Side-chain replacements in a minibinder against a DUF2384 domain-containing protein

The target was a DUF2384 domain-containing protein from Gammaproteobacteria.

Target sequence: MGRLTMLDIAFDAQTYRTYRKRLEDIAGLSVAIPEREVLRAVGDGLPASVIDQLSASRPLAAYARQIRPKGACLGQKESYVAFELAFVLALAQAVLGNAEAADQWLATPSEQLGGHRPAEVFHHDNGAAHLTVSLIRSAR

Starting binder sequence: GLSDKEVEKIEKFGEKTEKELEEKFIKNSKLSKEQKKFMKKIIKGFGFHLGIIQFFKNKLFNQ

All structures, and all gains, losses and ties in binding, were computed rather than measured.

The first design, binder His49 to Pro, was predicted to bind less tightly than the starting sequence, which served as the current lead. His49, in the second helix, had formed hydrogen bonds with target Tyr19 and Glu35 and rested against target Phe87. The proline variant could not be placed reliably on the target. Proline cannot supply those hydrogen bonds and tends to disrupt a helix, and either effect may have contributed.

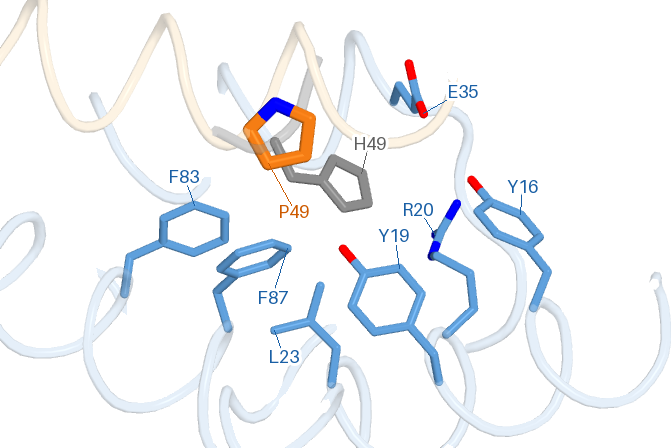
Binder His49 to Pro, with the old side chain in gray, the new one in orange and target residues, including Tyr19, Glu35 and Phe87, in blue. Here and below, any dashes link polar atoms that lie close in one sampled model; the description keeps to bonds found in a majority of the models.

Changing binder His49 to Ile would probably compromise binding, according to the calculation. No dependable bound structure emerged. Isoleucine is compatible with a helix and offers nonpolar surface, so the result suggested that packing alone could not make up for the imidazole's hydrogen bonds to target Tyr19 and Glu35.

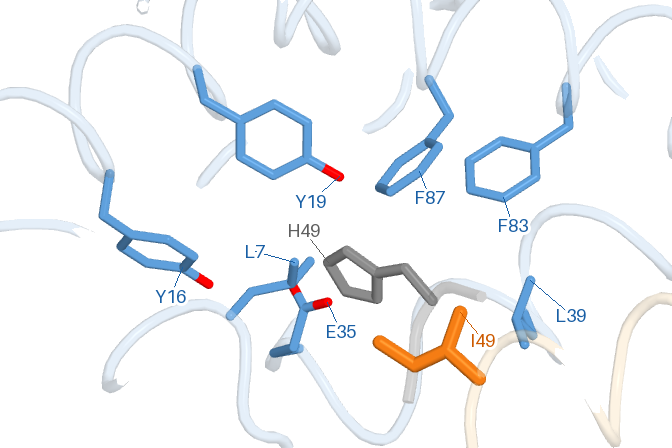
Binder His49 to Ile, near target Tyr19, Glu35, Phe83 and Phe87.

For binder Leu2 to Val, the prediction was a neutral change. Leu2, in the N-terminal loop, lay against target Leu39, and valine kept that contact while also touching target Arg40. Elsewhere, binder Phe38 met target Phe11 and binder Met39 met target Leu7, without evident benefit. Either aliphatic side chain seemed adequate here, and the current lead kept Leu2.

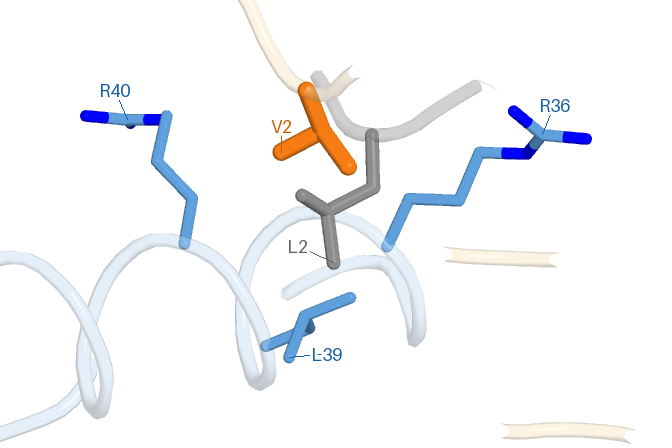
Binder Leu2 to Val, with the old binder laid onto the new pose, beside target Arg36, Leu39 and Arg40.

The complex with the binder His49 to Trp variant was modelled as less tight than that with the current lead, and its geometry was uncertain. Tryptophan has an aromatic ring and an NH donor, but it is much larger than histidine and lacks the second ring nitrogen. The site at target Tyr19 and Glu35 therefore appeared to need a compact ring with suitably placed polar atoms.

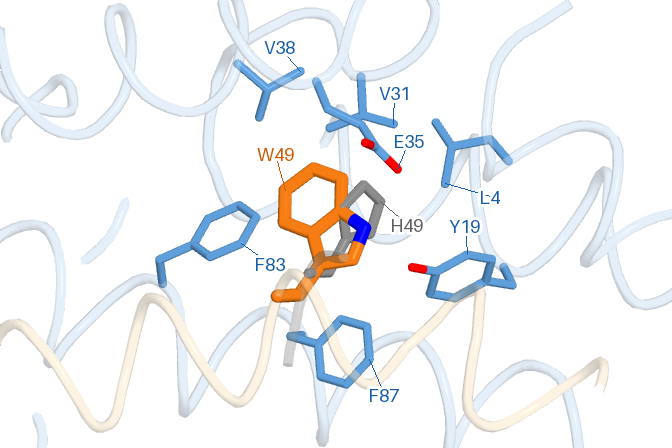
Binder His49 to Trp, with target Tyr19, Val31, Glu35, Val38 and Phe87 among the residues shown.

Replacing binder Phe46 with Met was expected to leave binding about the same. In the second helix, Phe46 sat among target Phe11, Tyr16, Tyr19 and Leu91, and methionine retained these partners and added target Phe87. The binder also shifted: its Asp4 traded a salt bridge with target Arg36 for one with Arg40, its Glu11 paired with Arg36, and its Val7 reached target Leu39. This largely aromatic pocket apparently did not require a ring from the binder. The replacement was not carried forward.

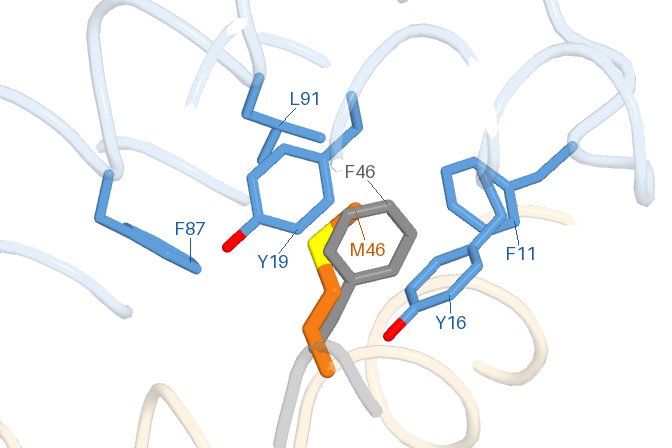
Binder Phe46 to Met, among target Phe11, Tyr16, Tyr19, Phe87 and Leu91.

Binder Phe56 to Val amounted to a predicted setback. The phenyl ring, late in the second helix, had covered target Leu39, Val42, Gly43, Gln76 and Tyr80, whereas the valine variant gave no trustworthy placement. A short, branched side chain probably could not span the surface that the broad ring had occupied.

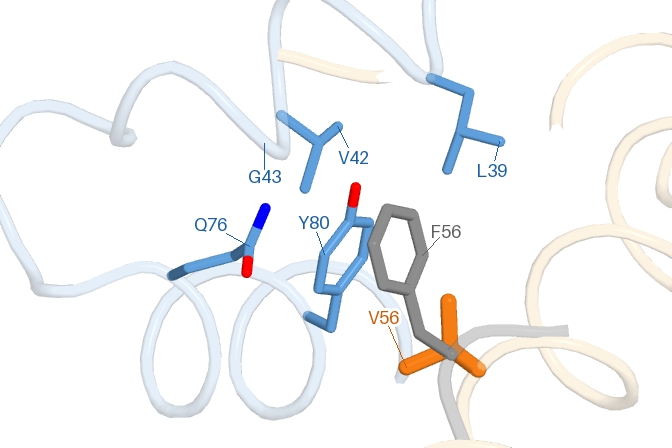
Binder Phe56 to Val, with target Leu39, Val42, Gly43, Gln76 and Tyr80.

The design carrying binder Ile53 to Trp was computed to hold the target less tightly than the current lead. Ile53 projected from the second helix into a site lined by target Tyr80, Phe83, Glu84 and Phe87. The indole may have been too bulky for this space, although the variant's structure was too uncertain to confirm a clash.

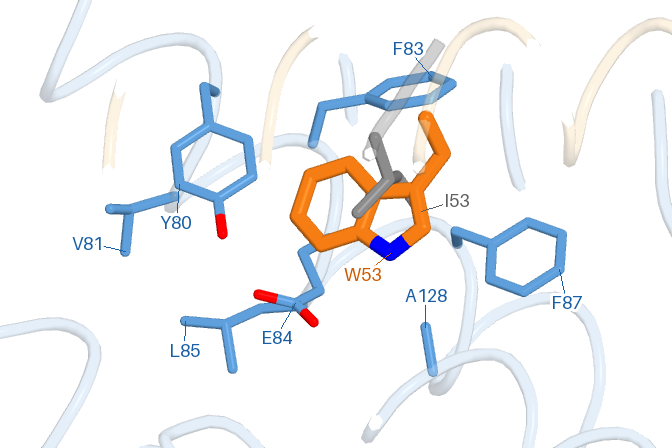
Binder Ile53 to Trp, with the variant laid onto the earlier design's pose, near target Tyr80, Phe83, Glu84 and Phe87.

Changing binder Leu60 to Phe would probably improve binding, the modelling indicated. Near the end of the second helix, both side chains touched target Gln76, Lys77 and Tyr80, and the larger, flatter ring may have covered that patch more fully. Elsewhere, binder Lys57 gained a hydrogen bond to the backbone of target Phe122, binder Lys59 gained one to target Gln76, and binder Glu11 took over from Asp4 in the salt bridge with target Arg36. These adjustments may also have helped. This design became the current lead.

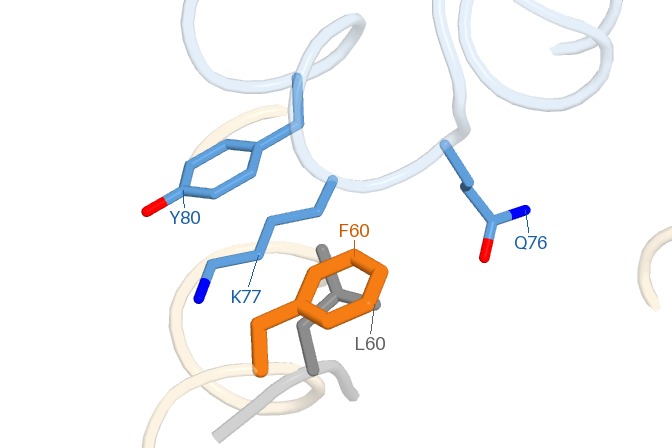
Binder Leu60 to Phe, beside target Gln76, Lys77 and Tyr80.

The computed result for binder Phe56 to Leu was a large setback. In the current lead, Phe56 lay against target Val42, Gln76 and Tyr80, but with leucine no convincing complex was obtained. Leucine is hydrophobic, reaches farther than valine and suits a helix well, so the two replacements together pointed to a need for the size and flat face of an aromatic ring.

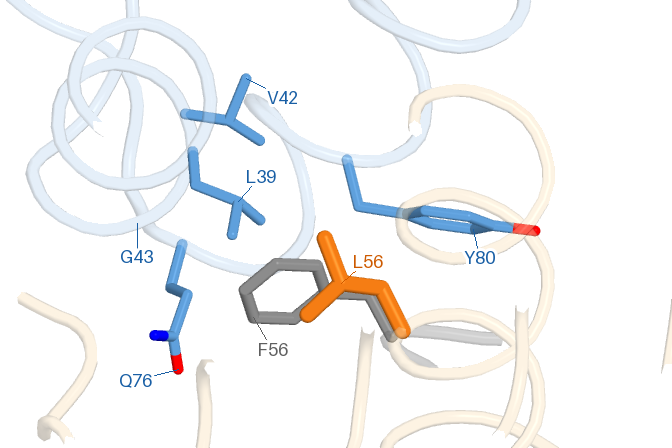
Binder Phe56 to Leu, with target Leu39, Val42, Gly43, Gln76 and Tyr80.

The binder Ile53 to Tyr variant was predicted to bind far less tightly than the current lead. Isoleucine had fitted against target Phe83, Glu84 and Phe87, and the tyrosine variant's position on the target could not be established. As with tryptophan, the likeliest reading was that a large ring did not fit a space suited to a compact aliphatic group.

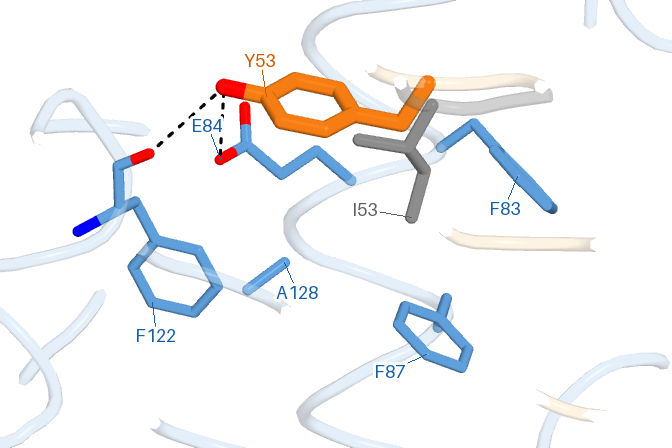
Binder Ile53 to Tyr, near target Phe83, Glu84, Phe87, Phe122 and Ala128.

Replacing binder Glu11 with Arg was expected to weaken binding. Glu11, in the first helix, had formed a salt bridge with target Arg36, and the variant yielded no reliable bound arrangement. Reversing the charge presumably removed that attraction and brought two positive side chains close together.

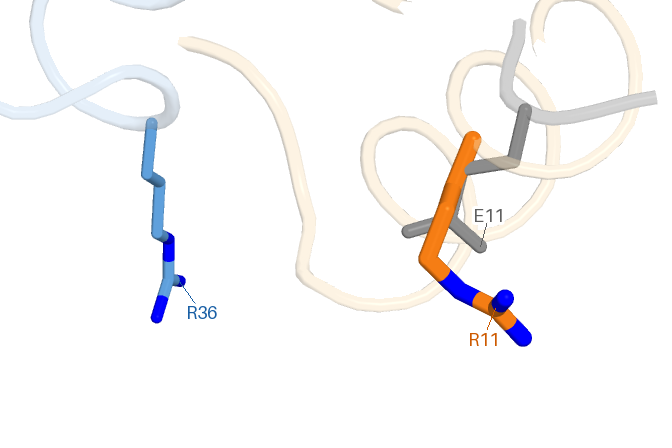
Binder Glu11 to Arg, beside target Arg36.

For binder Val7 to Trp, the estimate was a setback. Val7, a turn from Glu11 in the first helix, had nestled against target Arg36 and Leu39. The contacts of tryptophan could not be assigned with confidence, but its bulk may have kept this helix from lying close to the target.

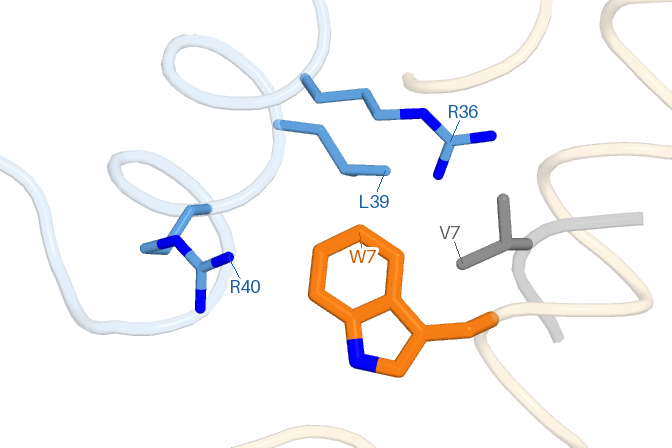
Binder Val7 to Trp, with target Arg36, Leu39 and Arg40.

The complex with the binder Ile43 to Phe variant was modelled as far tighter than that with the current lead. Ile43, in the second helix, had made no persistent contact with the target, whereas phenylalanine reached target Ile136. Binder Phe25 also gained contact with target Arg137. The longer side chain probably filled a gap and extended the hydrophobic interface along the target's C-terminal helix. This design, carrying Phe43 and Phe60, became the current lead.

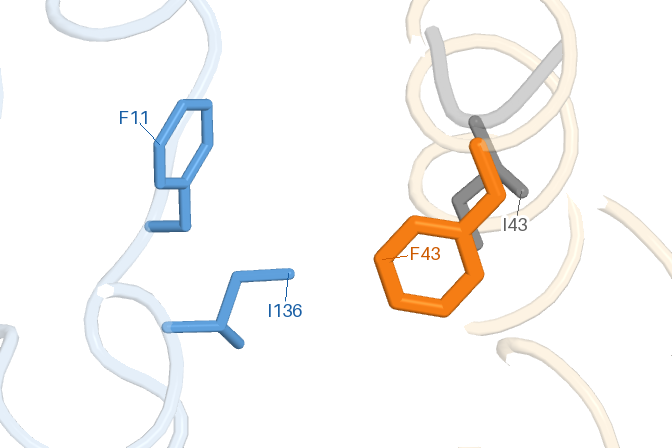
Binder Ile43 to Phe, with target Phe11 and Ile136.

Changing binder Asn28 to Met would, by the calculation, severely compromise binding. Neither side chain, in the loop between the helices, touched the target consistently, yet the binder moved. Its Phe25 left target Ile136 for Ala129 and His130, its Lys24 drew away from target Val133 and the like-charged Arg137, and its Asp4 paired with target Arg40. Asparagine often stabilizes turns, so an indirect effect through loop shape was plausible, though the contacts did not establish it.

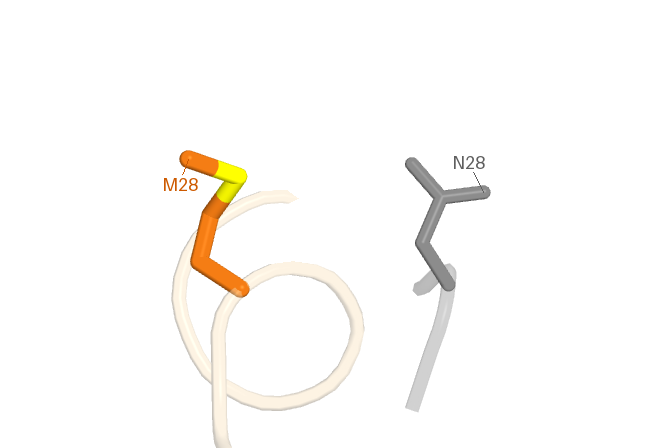
Binder Asn28 to Met, with the old binder laid onto the new pose and no target residue near enough to be drawn.

Binder Phe46 to Leu amounted to a predicted improvement. Leucine kept the contacts with target Phe11, Tyr16, Tyr19 and Phe87 and lost the one with Leu91, so the contacts alone did not explain the gain. A smaller, branched side chain may have settled more easily among the target's rings. Methionine had been neutral here, but it was tested before Phe43 and Phe60 were present, which limited the comparison. Leu46 was carried forward in the current lead.

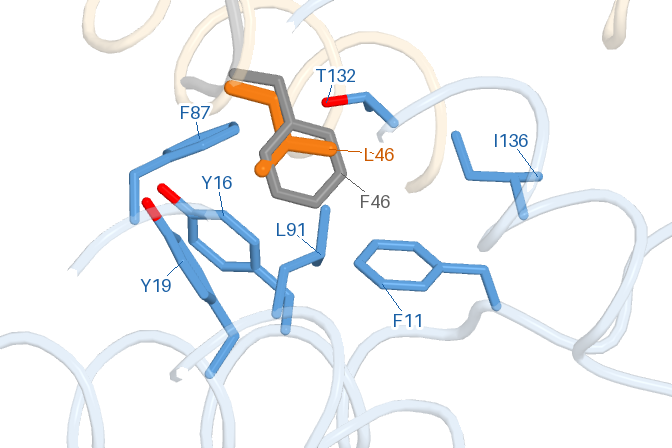
Binder Phe46 to Leu, among target residues including Phe11, Tyr16, Tyr19, Phe87 and Leu91.

The design with binder Lys59 to Ser was computed to bind less tightly than the current lead. Lys59, near the end of the second helix, had donated a hydrogen bond to target Gln76, while serine made no lasting contact with the target. Serine was probably too short to reach the glutamine, and it is also less favorable in a helix.

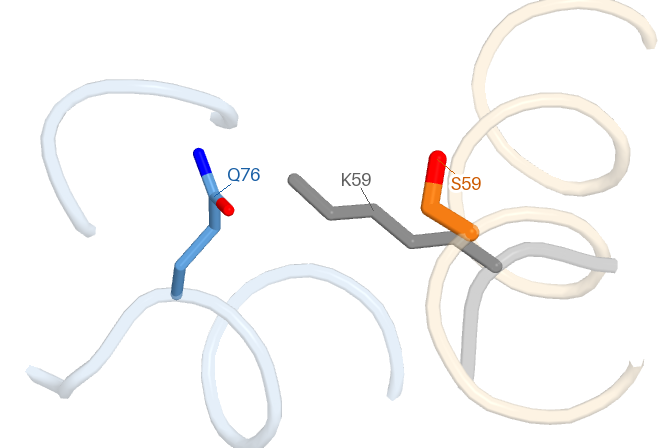
Binder Lys59 to Ser, beside target Gln76.

Replacing binder Phe56 with Tyr was expected to leave binding essentially untouched. Tyrosine lay against target Val42, Gln76 and Tyr80, just as phenylalanine had. Set beside the losses with valine and leucine, this supported the inference that the aromatic ring mattered, while the hydroxyl brought no evident advantage. Phe56 was retained.

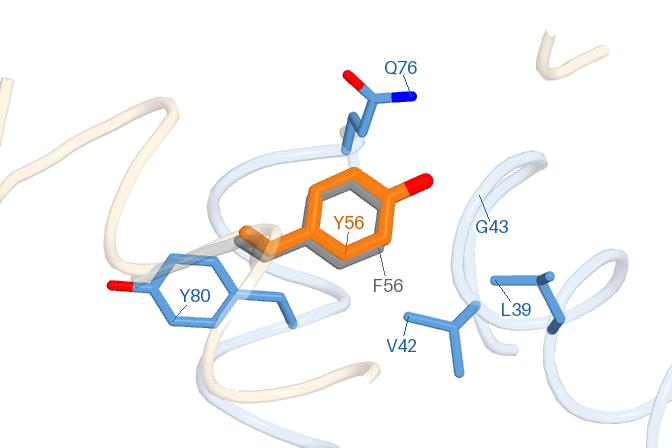
Binder Phe56 to Tyr, with target Leu39, Val42, Gly43, Gln76 and Tyr80.

The best design overall combined Ile43 to Phe, Phe46 to Leu and Leu60 to Phe. Its predicted binding was far better than that of the starting sequence, and its interface was modelled with confidence.

Final binder sequence: GLSDKEVEKIEKFGEKTEKELEEKFIKNSKLSKEQKKFMKKIFKGLGFHLGIIQFFKNKFFNQ

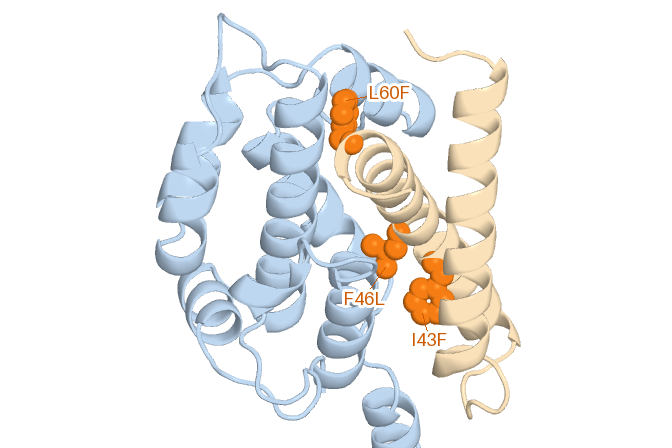
The whole final complex, with the target in pale blue, the binder in pale orange and the side chains that differ from the start as orange spheres.

Taken together, the predictions favored a binder whose second helix presented a mostly hydrophobic face, with each side chain sized to its site. Aromatic rings were preferred at binder position 43, against target Ile136, at position 56, where Phe or Tyr covered target Val42, Gln76 and Tyr80, and at position 60, against target Gln76, Lys77 and Tyr80. The sites richest in target aromatics instead favored aliphatic partners, namely Leu46 near target Phe11, Tyr16 and Tyr19, and Ile53 near target Phe83 and Phe87. The favored polar contacts were binder His49 with target Tyr19 and Glu35, binder Glu11 with target Arg36, and binder Lys59 with target Gln76. Binder position 2 accepted Leu or Val. The predictions argued against exchanging the binder's His49 for Pro, Ile or Trp, placing bulky rings at positions 7 or 53, removing the ring at 56, reversing the charge at 11, shortening Lys59 to Ser, or putting Met in place of the loop residue Asn28.